The nanobody covers a surface of its target, an S24/S26 family peptidase from Bacillota, formed by the N-terminal strand, the helix that follows it, and neighbouring strands and loops. Structures and outcomes alike are computed, so every change in binding described here is a prediction rather than a measurement.

Target sequence: MSKSTFEEVLAEKGTLIYTNVGDSMYPLIKPRDLLVIKRPELPLKRLDIPLYKRDSGQYVLHRILKVRKDDYLICGDNRVGTESGITDRHIIGVLTDIIRNGETISVYSTKNRIYAHLYCDFMPLKRVIFRIKQVFK

Starting nanobody: QLQLVESGGGLVQAGGSMRLSCAASGFDRGTFMGWHRQAPGKQRELVAKILRDVTEYDDSVKGRFTISRDNTKNTVYLQMNSLKVEDTAVYYCAATVFTEYGLYRYWGQGTQVTVSS

The two are predicted to dock like this:
Amino acid sequence: MSKSTFEEVLAEKGTLIYTNVGDSMYPLIKPRDLLVIKRPELPLKRLDIPLYKRDSGQYVLHRILKVRKDDYLICGDNRVGTESGITDRHIIGVLTDIIRNGETISVYSTKNRIYAHLYCDFMPLKRVIFRIKQVFK
Amino acid sequence: QLQLVESGGGLVQAGGSMRLSCAASGFDRGTFMGWHRQAPGKQRELVAKILRDVTEYDDSVKGRFTISRDNTKNTVYLQMNSLKVEDTAVYYCAATVFTEYGLYRYWGQGTQVTVSS
């Protein structure tokens, strides 16, 4: 048994095929999806989806909501809590494609760009939707 | 627990065929199964890998080798056709598990494949 970091794989291969076990990027990322991670071109842009490593050593795949002077403001698509303090040095890679049922789907397709702007970027509506979901749970 | 048991290696004439098997258990989502090989004096290299319905092959074996998986038997196969002398190597079954803190790779003991001219 050997252990490797994701940045080592990206440095060697240029691409990392990643599988996500959580639901924090639902509905963009669904169970059993395979995720294509590529080397980042820094600095990243708003609505990009970095794979980043927290200071704790944990790898996370979430969406940039805002590019700020000193950090990125980040949130999972299926979350309302935001994360601050992630900078270029934390960025390992960027999600470019999803492989689902043998089909390759670009995260930058027109459909996914519209989804990102209407659902992920408009946080006031998203927060209302999540509050309603909690009430009817 | 996690277990990889390889079989099927041996001696074969160039142009011949051989099928390698890897009995694998305890692996599910987040796991790539695959075959690597290490020729004498060379680094271990990827030959083929499979996760669900996605396969990937090294260019040197494309069209000659086929990786497949039988989920009912938890077994991964490598069908090797049109074998060449340069395919001679120790072949290793591999499983790659993704975690929130990195990846772990598990290896079988390896099986020797020798292609004679």

Numbering is sequential along each chain, not by an antibody scheme. All mutations are in the binder, and each trial is compared with the parent, the best design up to that point.

## Trial 1

R29H/Y106T changes a CDR1 arginine with no steady target contact and a CDR3 tyrosine that rests on target M1. The variant is a poorer predicted binder. It cannot be placed reliably on the target, so losing the ring against M1 is only a possible cause.

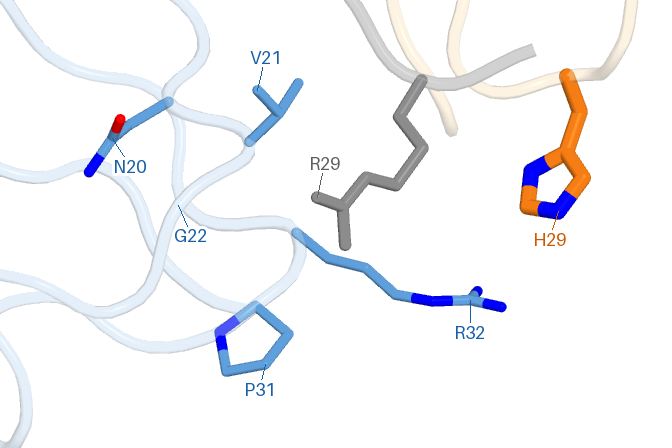
R29H laid onto the parent's pose, with the old side chain gray, the new one orange, and target residues including P31 and R32 blue. Throughout, dashed lines are the polar contacts of just the one model drawn; some don't hold up in repeat predictions, and the text doesn't count them.

## Trial 2

In F98T/G102R, the original phenylalanine lies against target F6, I17 and Y18, and the glycine grazes target S4, F6 and Y59. Predicted affinity is lower, and the binding mode is uncertain. Threonine may cover the hydrophobic patch poorly, or arginine may crowd the space around the glycine.

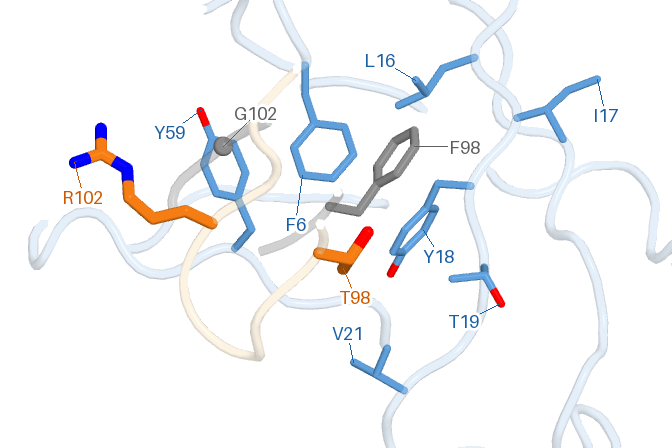
F98T/G102R near target F6, I17, Y18 and Y59.

## Trial 3

Y101E/Y104N replaces two CDR3 tyrosines, the first touching target G57 and Q58, the second target M1 and K3. This gives a poorer predicted binder with no dependable placement. Lost ring contacts could be responsible, but the two effects cannot be separated.

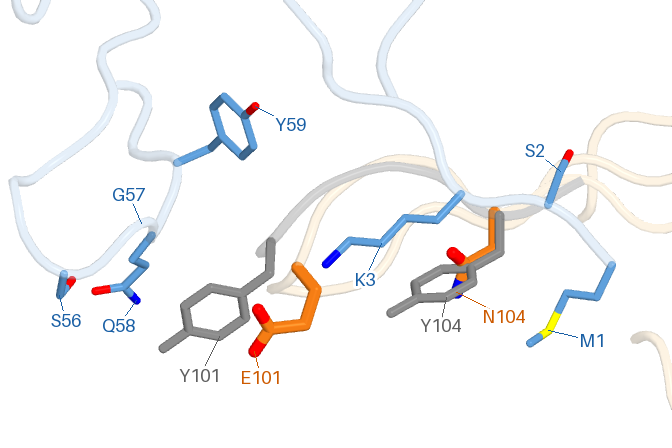
Y101E/Y104N laid onto the parent's pose, beside target M1, K3, G57 and Q58.

## Trial 4

F98W/R105I enlarges the ring that meets target F6, I17 and Y18, and replaces an arginine whose backbone hydrogen-bonds to that of target S2. The pair lowers predicted affinity. The new contacts are unresolved, though tryptophan may fit poorly where phenylalanine sits.

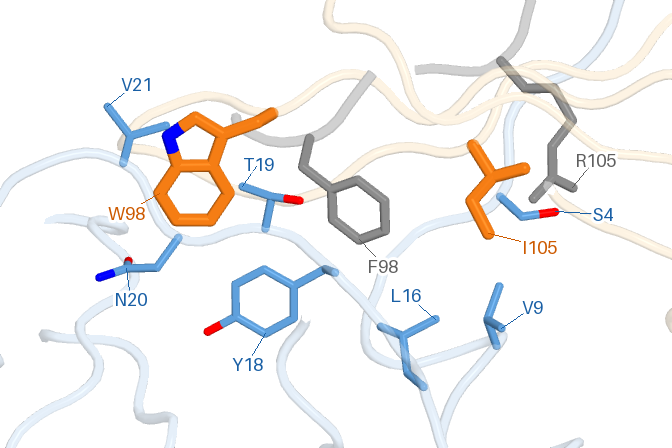
F98W/R105I with target S4, V9, L16 and Y18.

## Trial 5

F98P/E100L alters the same phenylalanine along with a glutamate that hydrogen-bonds to target Q58 and pairs with the backbone of target Y59. The result is a poorer predicted binder whose orientation is unclear. Proline removes the ring and restricts the backbone, while leucine has no hydrogen-bonding side chain, and either could matter.

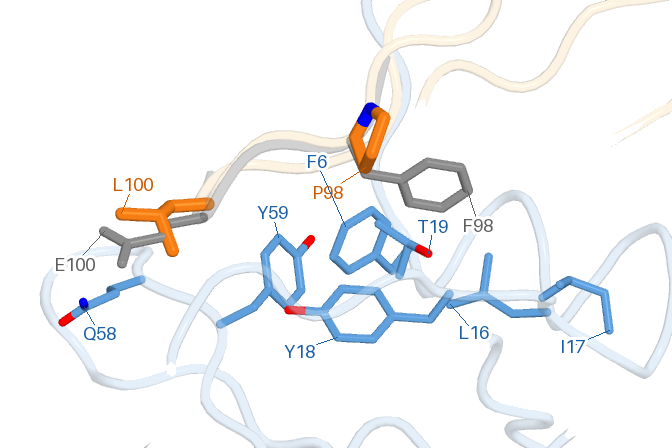
F98P/E100L laid onto the parent's pose, near target F6, Y18, Q58 and Y59.

## Trial 6

F32Y/Y104D changes the CDR1 phenylalanine on target I17 and the tyrosine on target M1 and K3. Predicted affinity is about the same, and the parent is kept. Binder Y32 still meets I17, while D104 retains only M1. A negative charge near K3 might offset the lost ring, or F32Y might compensate.

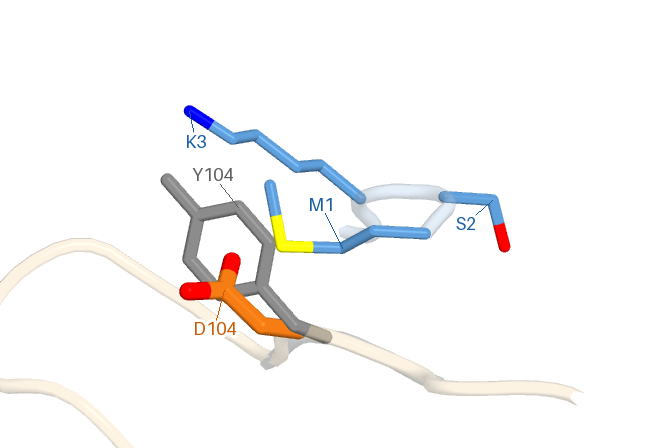
Y104D beside target M1, S2 and K3.

## Trial 7

R29Q/Y104R replaces the unengaged CDR1 arginine and again the tyrosine over target M1 and K3. The variant is a poorer predicted binder, and no trustworthy complex emerges. Repulsion between binder R104 and target K3 is plausible, although R29Q may also contribute.

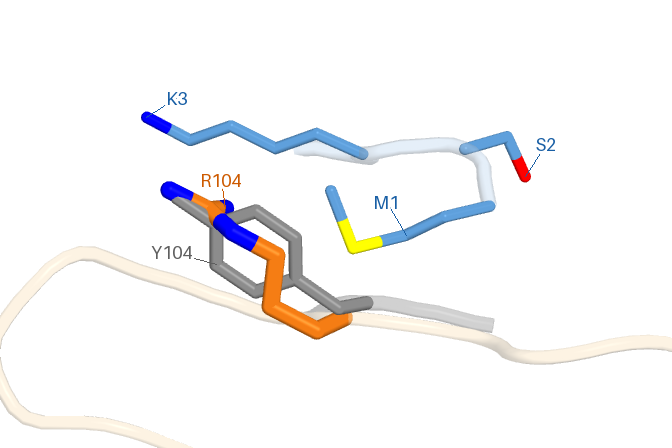
Y104R laid onto the parent's pose, next to target M1, S2 and K3.

## Trial 8

R52S/F98Y shortens a CDR2 arginine that lies against target R32 and hydrogen-bonds to its backbone, despite their like charges. It also adds a hydroxyl to the ring on target F6, I17 and Y18. Predicted affinity is lower, so the starting design remains the parent. Without a reliable structure, the lost hydrogen bond and a hydroxyl in nonpolar surroundings are both tentative explanations.

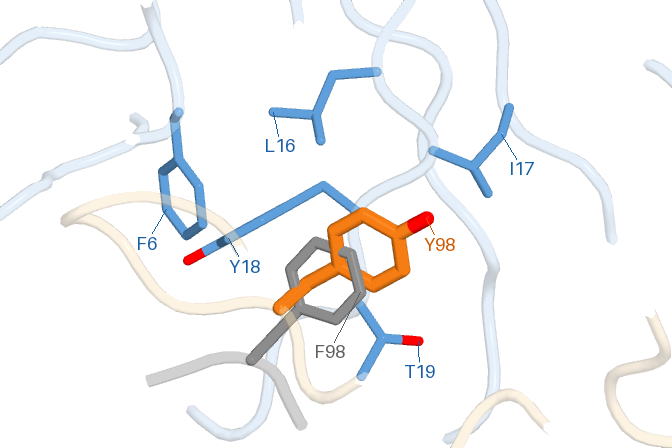
F98Y laid onto the parent's pose, among target F6, I17 and Y18.

## Trial 9

L103I/R105T changes two CDR3 residues whose backbones pair with target S4 and S2, respectively. The leucine also contacts target S4, F6 and V9. This variant is a far better predicted binder and becomes the parent.

Both backbone bonds persist, and binder I103 lies against F6 and V9. Binder framework residue W107 gains a hydrogen bond to S2, while F98 loses contact with target I17. Isoleucine and threonine are β-branched and favour extended backbones, so they may steady the pairing with the target's N-terminal strand. Neither can be credited alone.

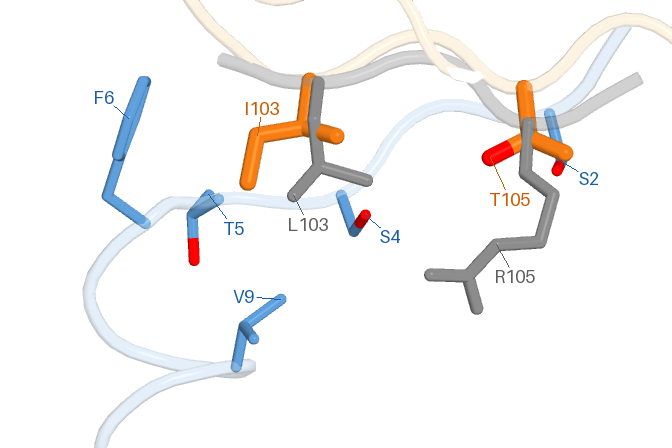
L103I/R105T along target S2, S4, F6 and V9.

## Trial 10

R29L/Y104I puts aliphatic side chains in place of the arginine without a steady partner and the tyrosine on target M1 and K3. Predicted affinity is much lower. Binder L29 remains unengaged and I104 reaches only M1, although F98 regains target I17. Like aspartate earlier, isoleucine loses K3, but it offers no compensating charge, which may explain the difference.

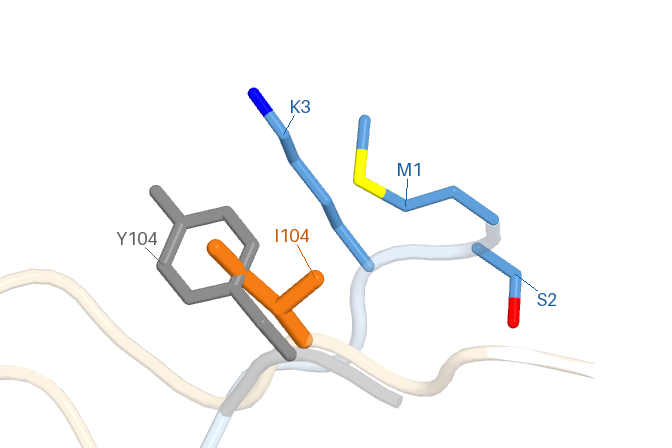
Y104I facing target M1, S2 and K3.

## Trial 11

R29D/D53S reverses the charge of the free CDR1 arginine and replaces a CDR2 aspartate that touches target G102 and hydrogen-bonds to its backbone. Predicted affinity is higher, and both mutations are carried forward. Binder D29 forms a salt bridge with target R32, while S53 only brushes target I99 and G102. The new charge pair probably outweighs the lost hydrogen bond, though serine may help too.

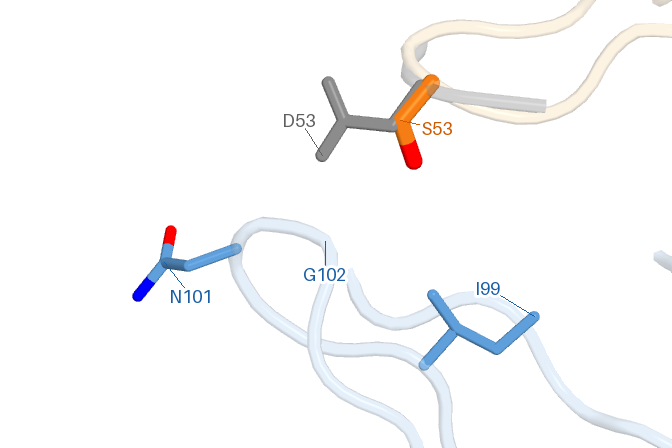
D53S near target I99, N101 and G102.

## Trial 12

G102R/I103M alters the binder glycine that skims target S4, F6 and Y59, and the isoleucine now touching target T5, F6 and V9. A far poorer predicted binder results. Binder M103 keeps the backbone bond to S4 and contacts S4, F6 and V9, while R102 presses against the positively charged target K3. Repulsion and the loss of β-branching are both plausible costs.

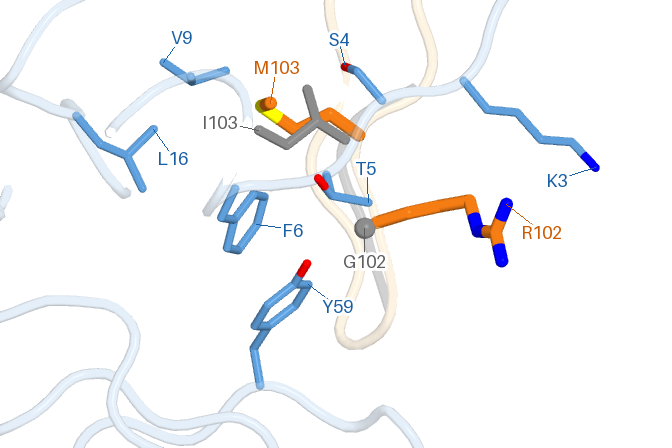
G102R/I103M with target K3, S4, F6 and V9.

## Trial 13

S53M/E100Y replaces the serine lightly touching target I99 and G102 and the glutamate bonded to target Q58 and Y59. The variant has lower predicted affinity. Binder M53 rests on target G102, and Y100 reaches target V21 and keeps the backbone bond to Y59. The hydrogen bond to Q58 is gone, and the added nonpolar contacts apparently do not make up for it.

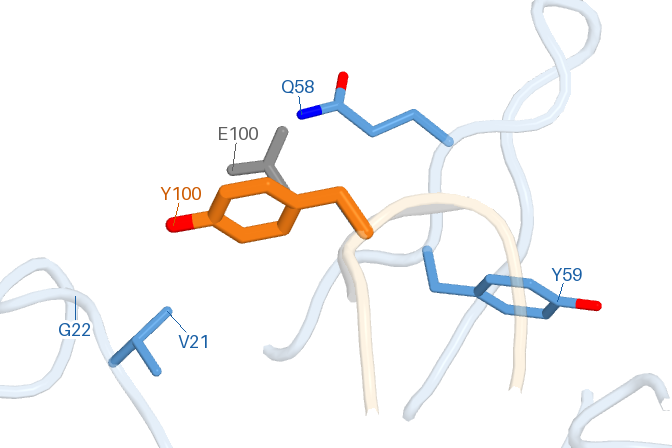
E100Y beside target V21, Q58 and Y59.

## Trial 14

R52V/I103L removes the arginine bonded to the backbone of target R32 and restores leucine where isoleucine meets target T5, F6 and V9. Predicted affinity is far lower. Binder V52 touches target L34 instead of R32, L103 keeps its bond to target S4 but loses T5 and V9, and W107 no longer bonds to target S2. The cost may arise in CDR2, along the paired strand, or in both.

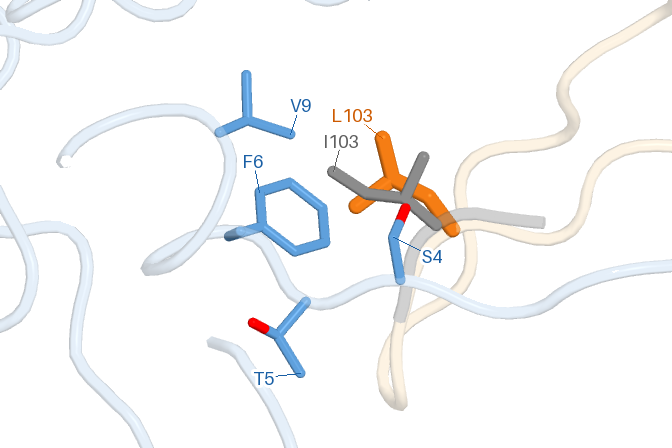
I103L against target S4, T5, F6 and V9.

## Trial 15

D29E/V54Y lengthens the acid paired with target R32 and enlarges a CDR2 valine that sits on target L34. The variant is a better predicted binder and replaces the parent. Binder E29 keeps the salt bridge, Y54 spans target I17, L34 and I99, and binder F32 gains contact with L34. Fuller coverage of this hydrophobic surface is a likely reason, although the longer acid may share the credit.

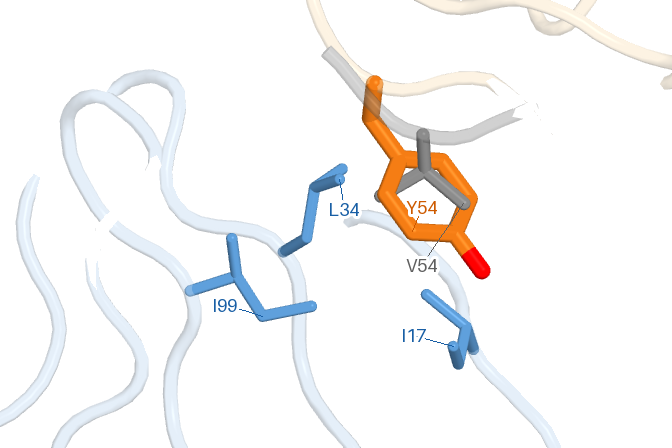
V54Y among target I17, L34 and I99.

## What the predictions favour

The best design overall comes from trial 15. It carries R29E/D53S/V54Y/L103I/R105T and is a far better predicted binder than the start, with a confidently modelled interface.

Final nanobody: QLQLVESGGGLVQAGGSMRLSCAASGFDEGTFMGWHRQAPGKQRELVAKILRSYTEYDDSVKGRFTISRDNTKNTVYLQMNSLKVEDTAVYYCAATVFTEYGIYTYWGQGTQVTVSS

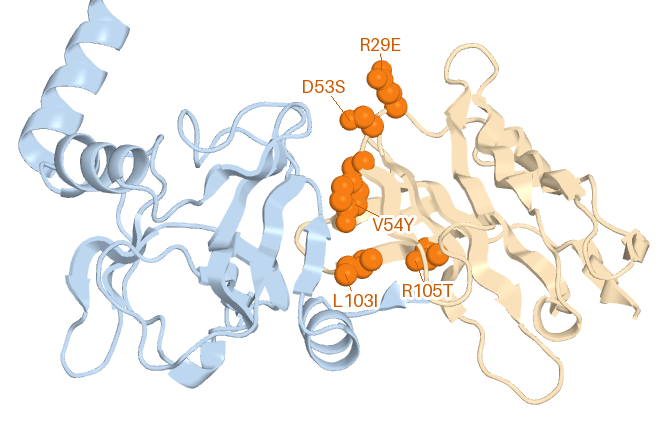
The final complex, with the target pale blue, the binder pale orange, and side chains that differ from the start as orange spheres.

The predictions favour a CDR3 whose backbone pairs with target S2 and S4, with β-branched residues at binder positions 103 and 105 and a hydrogen bond from W107 to S2. Around this strand, the preferred binder keeps aromatic side chains: F98 on target F6 and Y18, Y101 on target G57 and Q58, and Y104 and Y106 at the target's N-terminus. Binder E100 supplies a polar partner for target Q58.

In CDR1 and CDR2, they favour an acid at position 29 facing target R32, an arginine at 52 bonded to that residue's backbone, and large hydrophobic or aromatic side chains at 32, 51 and 54 over target I17, L34 and I99.

They argue against replacing binder F98, giving up the hydrogen bonds of R52 or E100, and placing positive charge at binder positions 102 or 104, near target K3. Because every mutation is tested alongside another, each single-position preference remains an inference.